# A minibinder against ribosomal protein eS12z

Let's begin with a histidine. It sits in a helix of our target, the eukaryotic small ribosomal subunit protein eS12z, and offers hydrogen bonds right beside a stretch of leucines and alanines. Facing it is a helical minibinder of 87 residues.

Here is the target: MSGDEAAPVVVPPPVAEPAAIPEDMDLMTALELTLRKARAYGGVVRGLHECAKLIEKRVAQLVVLAEDCNQPDYVKLVKALCADHEVRLLTVPSAKTLGEWAGLCKIDSEGNARKVVGCSCLVVKDFGEETTALSIVNKHIASQ

And here is the starting binder: GEEEDEREEEEVMRELRRELRRDGINPSESQMEFLLIFFKPFRKLRRRETGRPLLTEEEREMIKQSLKNILRFELREEEEVEREFFQ

Predicted complex (target, then binder):
């Protein structure tokens, strides 16, 4: 009668599961997250006057331009300025949306944006951290 | 060439300042620099469309009006921010 009891050693496996990166995030959501991150880092500049200076000096990493302004030469000229200085550009359909992402709004007690002021042009000079959202934005710009 | 381009730029900026002042806007030197930043790509686009190195008087008037409109647009956007967030 032998009581040879070799208890199995159950070592919990180290859990190092790679995080799945969702590639199905749409571009507008990725841009919103990218801009919010950059804004928190202090890397967003808004307003055409300041944006134009940053574009000319090639400090701008990305220009975001709203296409719903009632001045068509505005859009045409910002696009031309970016091309002349080899600065990447994305357009969005709505200045109000861009204004909200730029923080030109008041946040109510439920977290909803109120009193949004439109933003026709902004510049990202510093994205802050690299994120999945930024990768999606960069991929889209590269495919244009 | 380059000397003709610089003379054209100086003439247009002088005219813009005068016309803006007549309209009640006294542009700062920084605002005049802003207008010049956009004049150059305006002229470049026009050269590409026409093949001519210098602007005609009609083109010059059109570009000046567009630049004034862009400055007024920018001023209105900044006024709205000031009104809603800084009073």
């Amino acid at each position: 009668m032998s009581g040879d009891e070799a208890a199995p050693v159950v070592v919990p496996p180290p859990v190092a599961e790679p995080a799945a990166i969702p590639e199905d995030m749409d571009l507008m959501t990725a841009l919103e997250l990218t801009l919010r991150k950059a804004r928190a880092y202090g890397g967003v500049v808004r307003g055409l006057h300041e944006c134009a200076k940053l574009i000319e000096k090639r400090v701008a990493q990305l220009v975001v331009l709203a296409e719903d302004c009632n001045q068509p030469d505005y859009v045409k000229l910002v696009k031309a300025l970016c091309a002349d200085h080899e600065v990447r550009l994305l357009t969005v359909p709505s200045a109000k949306t861009l204004g909200e992402w730029a923080g030109l709004c008041k946040i109510d007690s439920e977290g909803n944006a109120r009193k949004v002021v439109g933003c026709s042009c902004l510049v990202v000079k510093d994205f802050g951290e690299e994120t999945t959202a930024l990768s999606i934005v960069n991929k889209h710009i590269a495919s244009q | 060439g380059e000397e003709e381009d610089e003379r054209e730029e100086e003439e247009v900026m002088r005219e813009l300042r005068r016309e803006l002042r007549r309209d009640g806007i006294n542009p700062s030197e920084s605002q005049m620099e802003f207008l010049l930043i956009f004049f150059k790509p305006f002229r470049k686009l026009r050269r590409r469309e026409t093949g001519r190195p210098l602007l005609t008087e009609e083109e010059r008037e059109m570009i000046k009006q567009s630049l004034k409109n862009i400055l007024r647009f920018e001023l209105r956007e900044e006024e709205e921010v000031e009104r809603e967030f800084f009073q």

Every structure and binding effect I describe is computed, and none has been measured.

That histidine is the target's H49. The binder's second helix runs past it and across target L48, A52, L77 and L81, while the third helix stretches from target D73 to the loop carrying V117. In each round, a script mutates the best binder so far, which I'll call the parent.

## Along the third helix

Round 1 is F85L, near the binder's C-terminus, where the phenylalanine rests against target L104, C105, K106 and V117. Here's the takeaway: predicted binding holds steady, and the parent stays. Leucine keeps all those neighbors except K106, so an aromatic ring seems optional here.

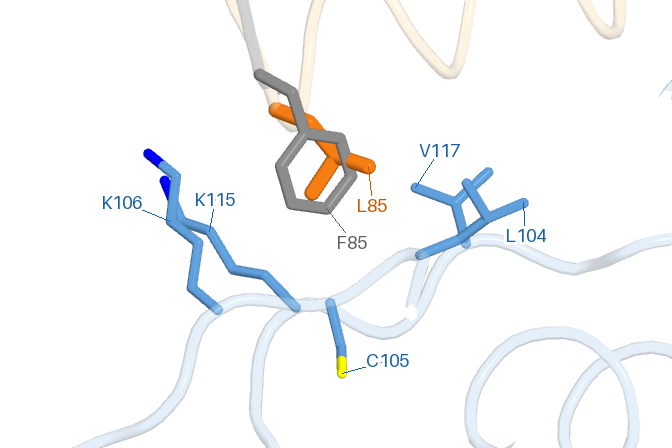
F85L beside target L104, C105, K106 and V117, with the old side chain gray, the new one orange and target residues blue. In every panel, a dashed line is a polar contact in that particular model; a bond that most other predictions lack is treated as absent in the text.

Round 2 pairs E74D with V81A. Binder E74 touches target L48 and hydrogen-bonds to the backbone of L48 and H49, while V81 leans on target R46. We note that this variant is predicted to bind about as tightly as the parent, which we keep. Aspartate retains only the L48 backbone bond, and alanine just grazes target R46 and V117. Apparently both positions can be shortened.

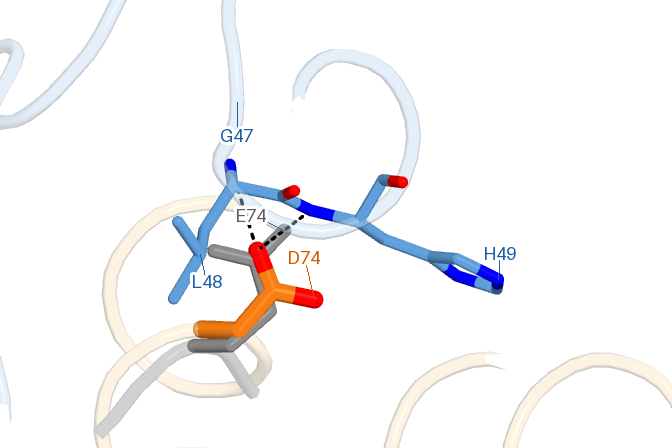
E74D next to target G47, L48 and H49.

Round 3, E84V, replaces a glutamate lying against target V117. The mutation is expected to leave the binder just as able to bind, and it isn't adopted. Valine still meets V117, and its backbone hydrogen-bonds to target K106. Neither contact needs a charge, which may explain the tolerance.

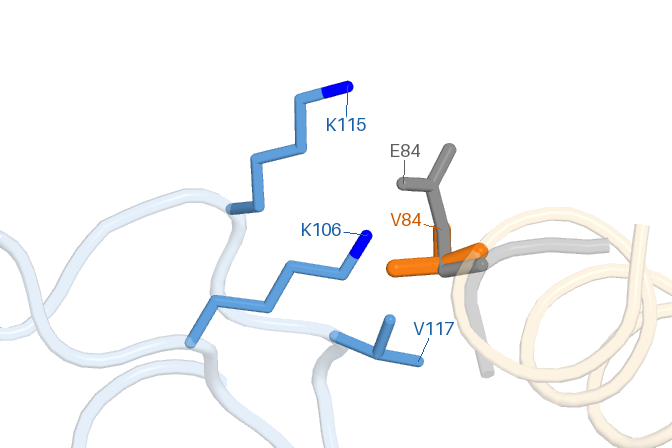
E84V among target K106, K115 and V117.

## Around target L77 and L48

Round 4 combines F42G in the second helix with I70Q in the third. Both original residues touch target L77, and I70 also meets target Y74. In this variant, the modelled interaction is greatly weakened. Glycine hardly reaches L77, while glutamine keeps the same neighbors but brings them a polar amide. Lost hydrophobic cover is a plausible cause, and glycine may also loosen the helix, but we can't divide the blame.

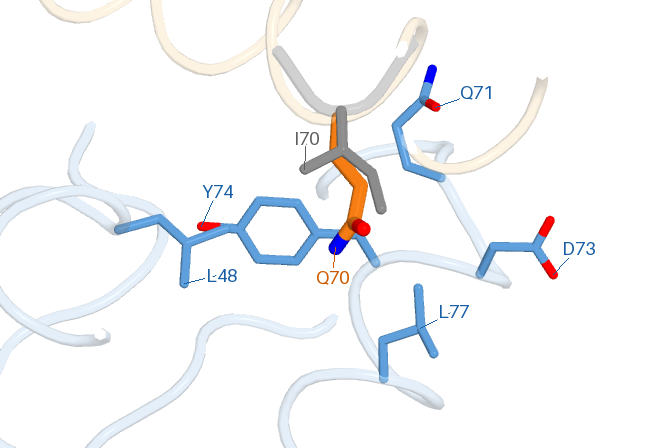
I70Q with target D73, Y74 and L77.

Round 5 brings E74N and E77F. Binder E74 bonds to the backbone of target L48 and H49, and E77 to the side chain and backbone of target S120. The predicted outcome, relative to the parent, is a gain, and both mutations carry forward.

Asparagine preserves the backbone bonds without a charge. Phenylalanine gives up S120 and spreads across target R46, G47, L104, V117, G118 and C119. Glycines leave room for a flat ring to approach the backbone, and burying that surface may outweigh the lost hydrogen bonds. Still, neither mutation is tested alone.

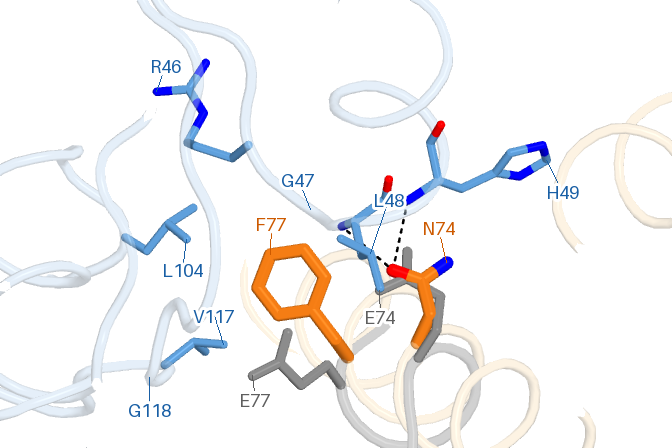
E77F and E74N amid target R46, G47, L48, H49, L104, V117 and G118.

Round 6 tries F34Y with E80Y. Binder F34, in the second helix, covers target L48, H49 and A52; E80, in the third, touches target V117. Set against the new parent, this variant's computed binding is inferior. Binder Y80 still meets V117, but Y34 leaves L48, and binder S30 and N74 each lose a hydrogen bond to H49. The extra hydroxyl at 34 may disturb that corner, though Y80 could contribute.

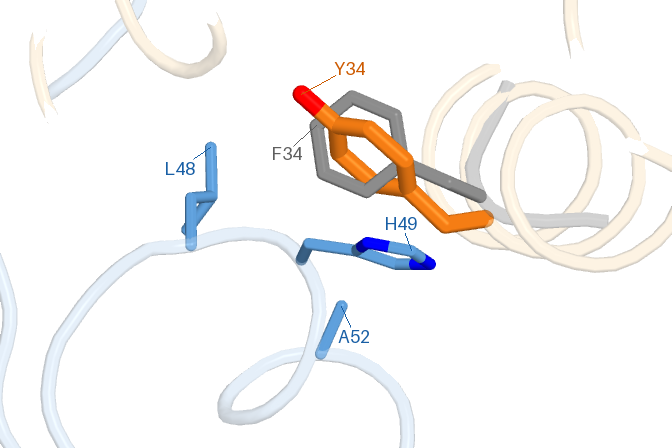
F34Y facing target L48, H49 and A52.

## The loops carrying target Q71 and V117

Round 7 is N69Y, at a third-helix asparagine that only brushes target Q71. The takeaway is that predicted binding stays level, so the parent stands. Tyrosine settles against target C69 and Q71, while binder F73 loses Q71. Perhaps one ring simply takes over surface from another.

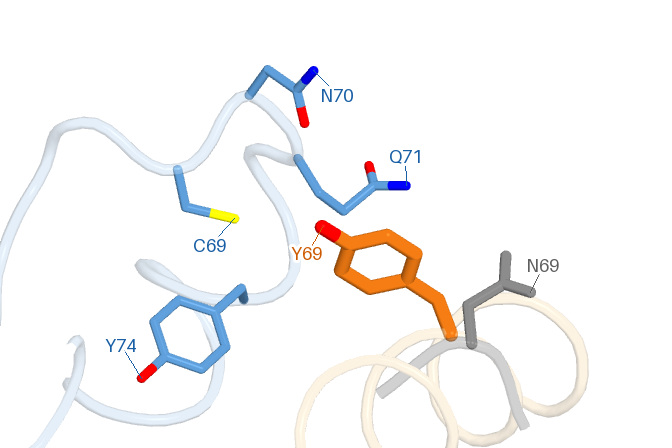
N69Y near target C69, N70, Q71 and Y74.

Round 8 joins F42I and F73D. Binder F42 contacts target D73 and L77, and binder F73 contacts target C69, Q71, Y74 and S120. The pair is predicted to bind about as tightly as the parent and isn't kept. Isoleucine holds on to L77, the new aspartate keeps only Q71, and contacts shift along the second helix. Taken with round 4, this suggests that a nonaromatic hydrophobic residue can serve at 42. The contacts don't explain why losing the ring at 73 is tolerated.

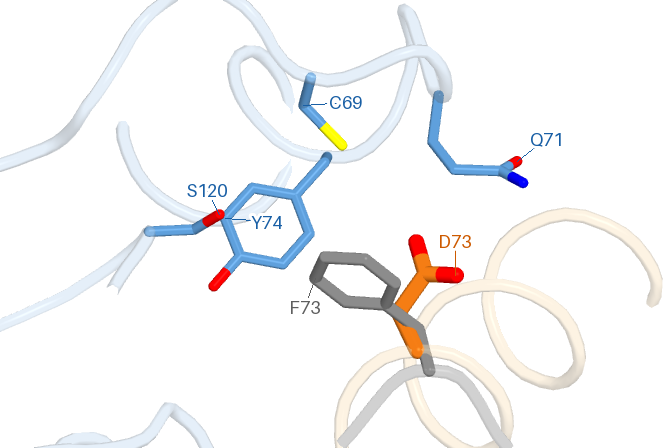
F73D with target C69, Q71, Y74 and S120.

Round 9 changes two third-helix glutamates, through E78V and E80N. Binder E78, salt-bridged to target R46 in the starting design, now only skims target H49; E80 lies against target V117. We expect a binder just as able to bind, and the parent is unchanged. Valine finds no lasting partner and asparagine stays on V117, so neither charge looks essential.

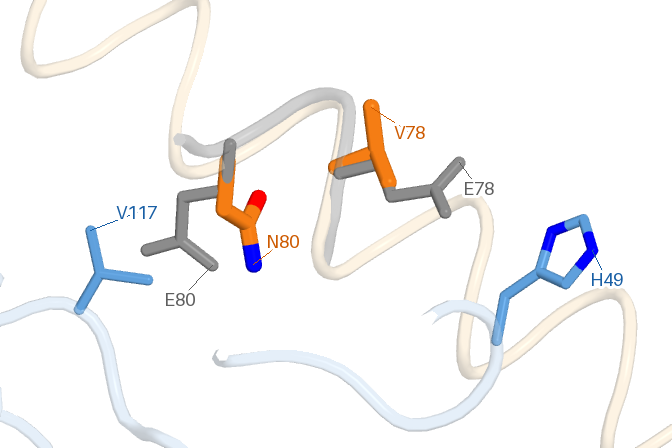
E80N and E78V with target H49 and V117.

Round 10, I70V, trims an isoleucine that touches target Y74 in this parent. The modelled interaction is preserved, and we stay with isoleucine. Valine reaches target D73, Y74 and L77, with contacts gained and lost elsewhere. A smaller branched hydrocarbon probably does much the same job.

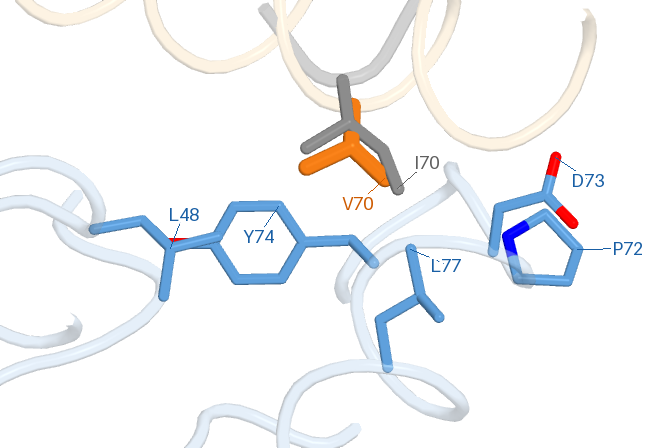
I70V beside target D73, Y74 and L77.

Round 11 is E80A, again at the glutamate beside target V117. Compared with the parent, the computed outcome is a wash, so nothing changes. Even alanine reaches V117, suggesting that this contact needs little more than the base of a side chain.

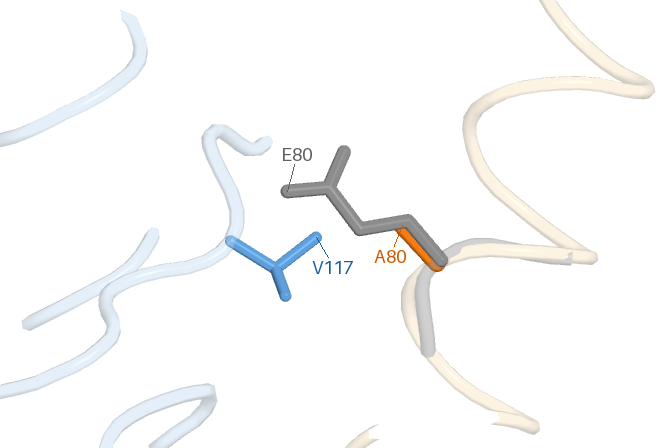
E80A next to target V117.

## The helix surface at target A80

Round 12 introduces P41F and L45W in the second helix. Binder P41 sits against target A80 and L81, and L45 against target K76 and A80. Set against the parent, predicted binding is far inferior. Phenylalanine meets target L81, D84 and H85, tryptophan keeps only K76, and neither covers A80. Binder I37 also loses target A52 and L81, and F38 loses target V78. Together, the large rings may wedge the helix out of its seat.

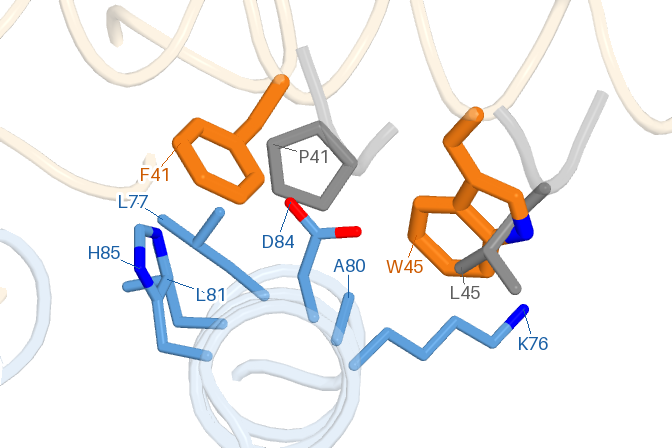
P41F and L45W along target K76, A80, L81, D84 and H85.

## From target S120 to H49

Round 13 is F73Y, adding a hydroxyl to the binder ring that lies among target C69, Q71, Y74 and S120. Here's the takeaway: predicted binding improves, and this becomes the parent. Tyrosine keeps C69, Q71 and Y74 and now hydrogen-bonds to S120, while binder I70 picks up target D73. The likely benefit is a polar partner for the serine with the ring's packing largely intact.

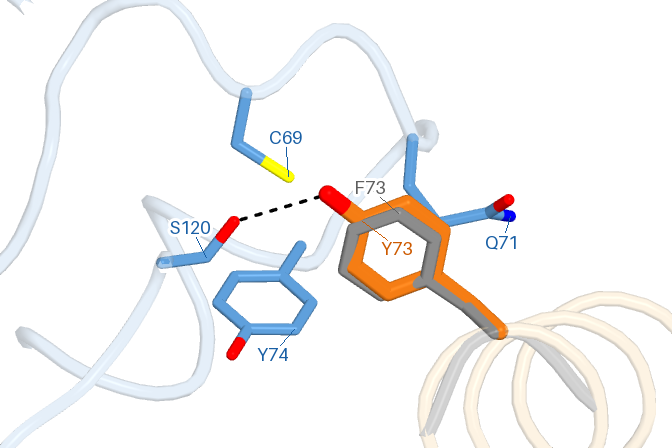
F73Y among target C69, Q71, Y74 and S120.

Round 14, E78S, changes the glutamate that makes only glancing contact with target H49. Note that this variant is predicted to bind much less tightly than the parent. Serine has no stable target contact; binder Y73 loses target Q71, and F77 loses target R46. Since valine was tolerated here in round 9, lost charge alone is a poor explanation. Serine might destabilize the helix, but the direct contacts don't account for so large a drop.

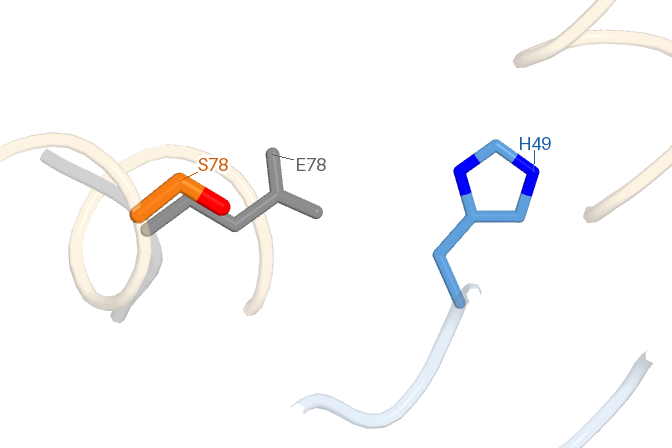
E78S with target H49.

Round 15 is F38Y, at a second-helix ring surrounded by target L48, A52, L77, V78 and L81. The mutation is expected to leave the binder far less able to bind. Tyrosine trades packing against L48 for a hydrogen bond to its backbone and keeps the other neighbors. In such an oily pocket, that bond probably can't repay the cost of stripping water from the hydroxyl. Compare round 13: the same chemical change, in different surroundings, gives the opposite prediction.

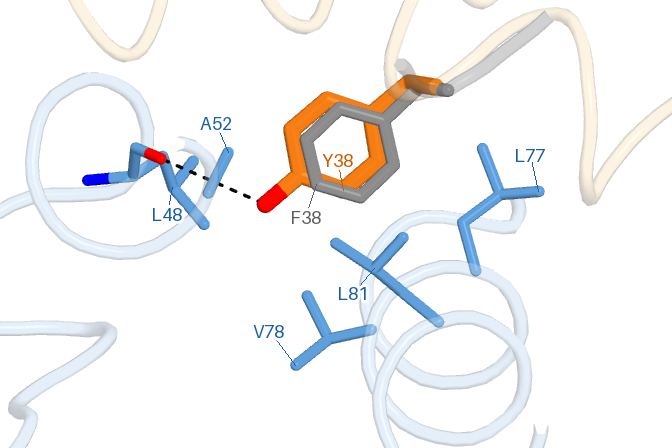
F38Y amid target L48, A52, L77, V78 and L81.

Round 16 is N74Y. The binder's asparagine touches target L48 and bonds to the backbone of L48 and H49. In this variant, the computed interaction is sharply weakened. Tyrosine still touches L48 but makes neither bond. Binder F38 loses L48 as well, and binder Y73 loses target Y74, so the bulky ring may be displacing its neighbors.

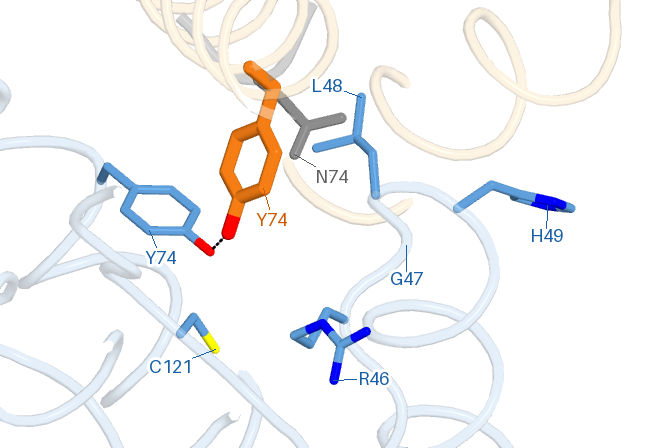
N74Y near target R46, G47, L48, H49 and Y74.

Round 17, N74V, replaces that same backbone-bonding asparagine. Relative to the parent, the predicted outcome is a draw, and asparagine stays. Valine also lacks those bonds, but it rests against target H49, which gains a hydrogen bond from binder E78. That suggests tyrosine's trouble has more to do with size than with missing bonds.

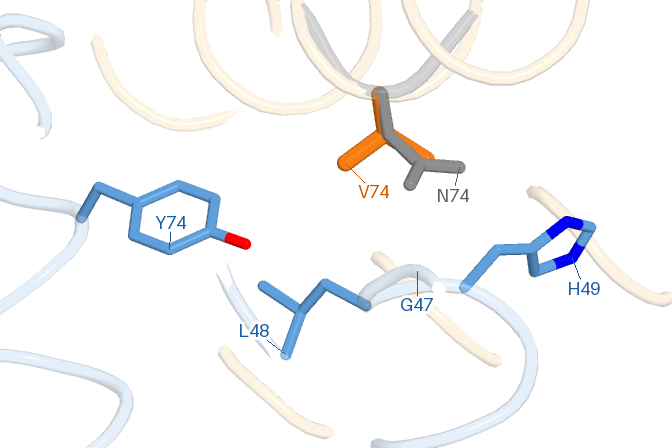
N74V beside target G47, L48, H49 and Y74.

## Around target A52 and L104

Round 18 combines I37R with F85L. Binder I37, in the second helix, touches target A52, E56 and L81, while F85 touches target L104, C105, K106 and V117. Held up against the parent, modelled binding is inferior. Leucine again gives up K106. Arginine reaches target K53 and forms a salt bridge with E56 but leaves L81, and binder F34 and F38 each lose some packing. Because F85L alone was neutral in an earlier parent, arginine is the likelier cause: its salt bridge may not make up for lost hydrophobic contact.

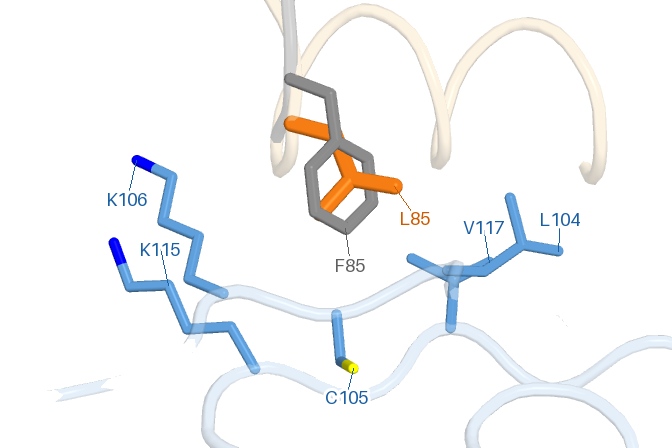
F85L with target L104, C105, K106 and V117.

Round 19 pairs F34I with E78A. Binder F34 covers target L48, H49 and A52, and E78 lightly brushes H49. The takeaway here is that predicted binding deteriorates severely. Isoleucine exchanges L48 for target K53, alanine has no persistent contact, and the backbone of binder S30 loses its bond to H49. That echoes round 6, but position 78 can be sensitive too, so either mutation could be responsible.

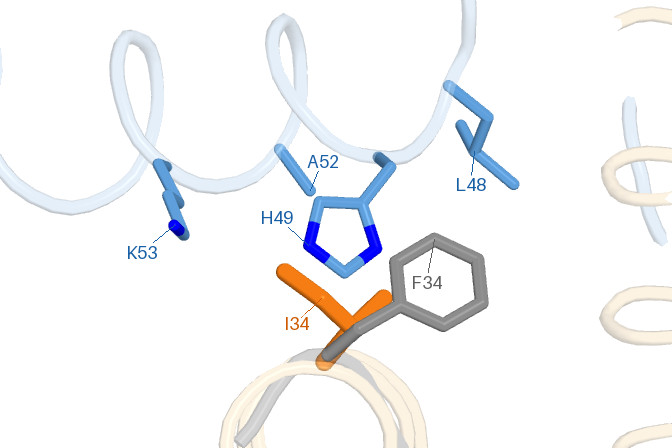
F34I facing target L48, H49, A52 and K53.

## The interface as a whole

The best design is the parent from round 13, carrying F73Y, E74N and E77F, and it is predicted to bind far better than the start.

Here is its sequence: GEEEDEREEEEVMRELRRELRRDGINPSESQMEFLLIFFKPFRKLRRRETGRPLLTEEEREMIKQSLKNILRYNLRFEEEVEREFFQ

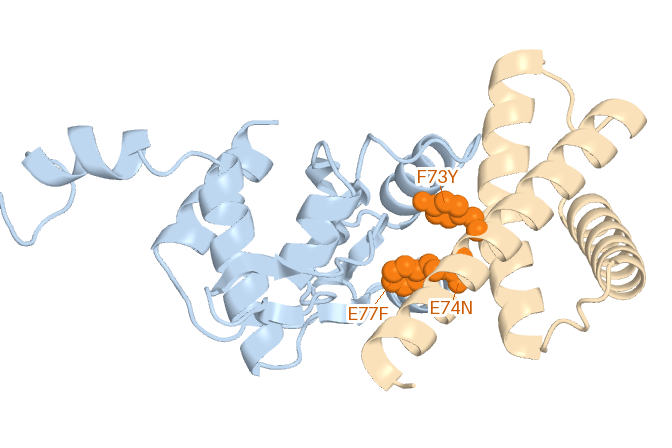
The final complex, with the target pale blue, the binder pale orange and the side chains changed by F73Y, E74N and E77F as orange spheres.

So what does this target want? On the binder's second helix, the predictions favor a closely fitted hydrophobic face: phenylalanine at 38 in the leucine-lined pocket and, judging from paired mutations, phenylalanine at 34, isoleucine at 37 and a hydrophobic residue at 42. Binder S30, K44 and S66 make polar contacts with target H49, D84 and D73, respectively, though no round tests them.

On the third helix, they favor isoleucine or valine at 70, tyrosine at 73 to reach target S120, and a compact residue at 74 together with phenylalanine at 77 against the target's V117 loop. Binder positions 69, 80, 81, 84 and 85 each accept some substitution with little predicted effect.

They argue against a hydroxyl at 38, a large ring at 74 and serine at 78. With less certainty about the individual mutations, they also discourage bulky rings at 41 and 45, arginine at 37, and glycine at 42 combined with glutamine at 70. In these models, a new polar contact is most promising when the packing around it survives.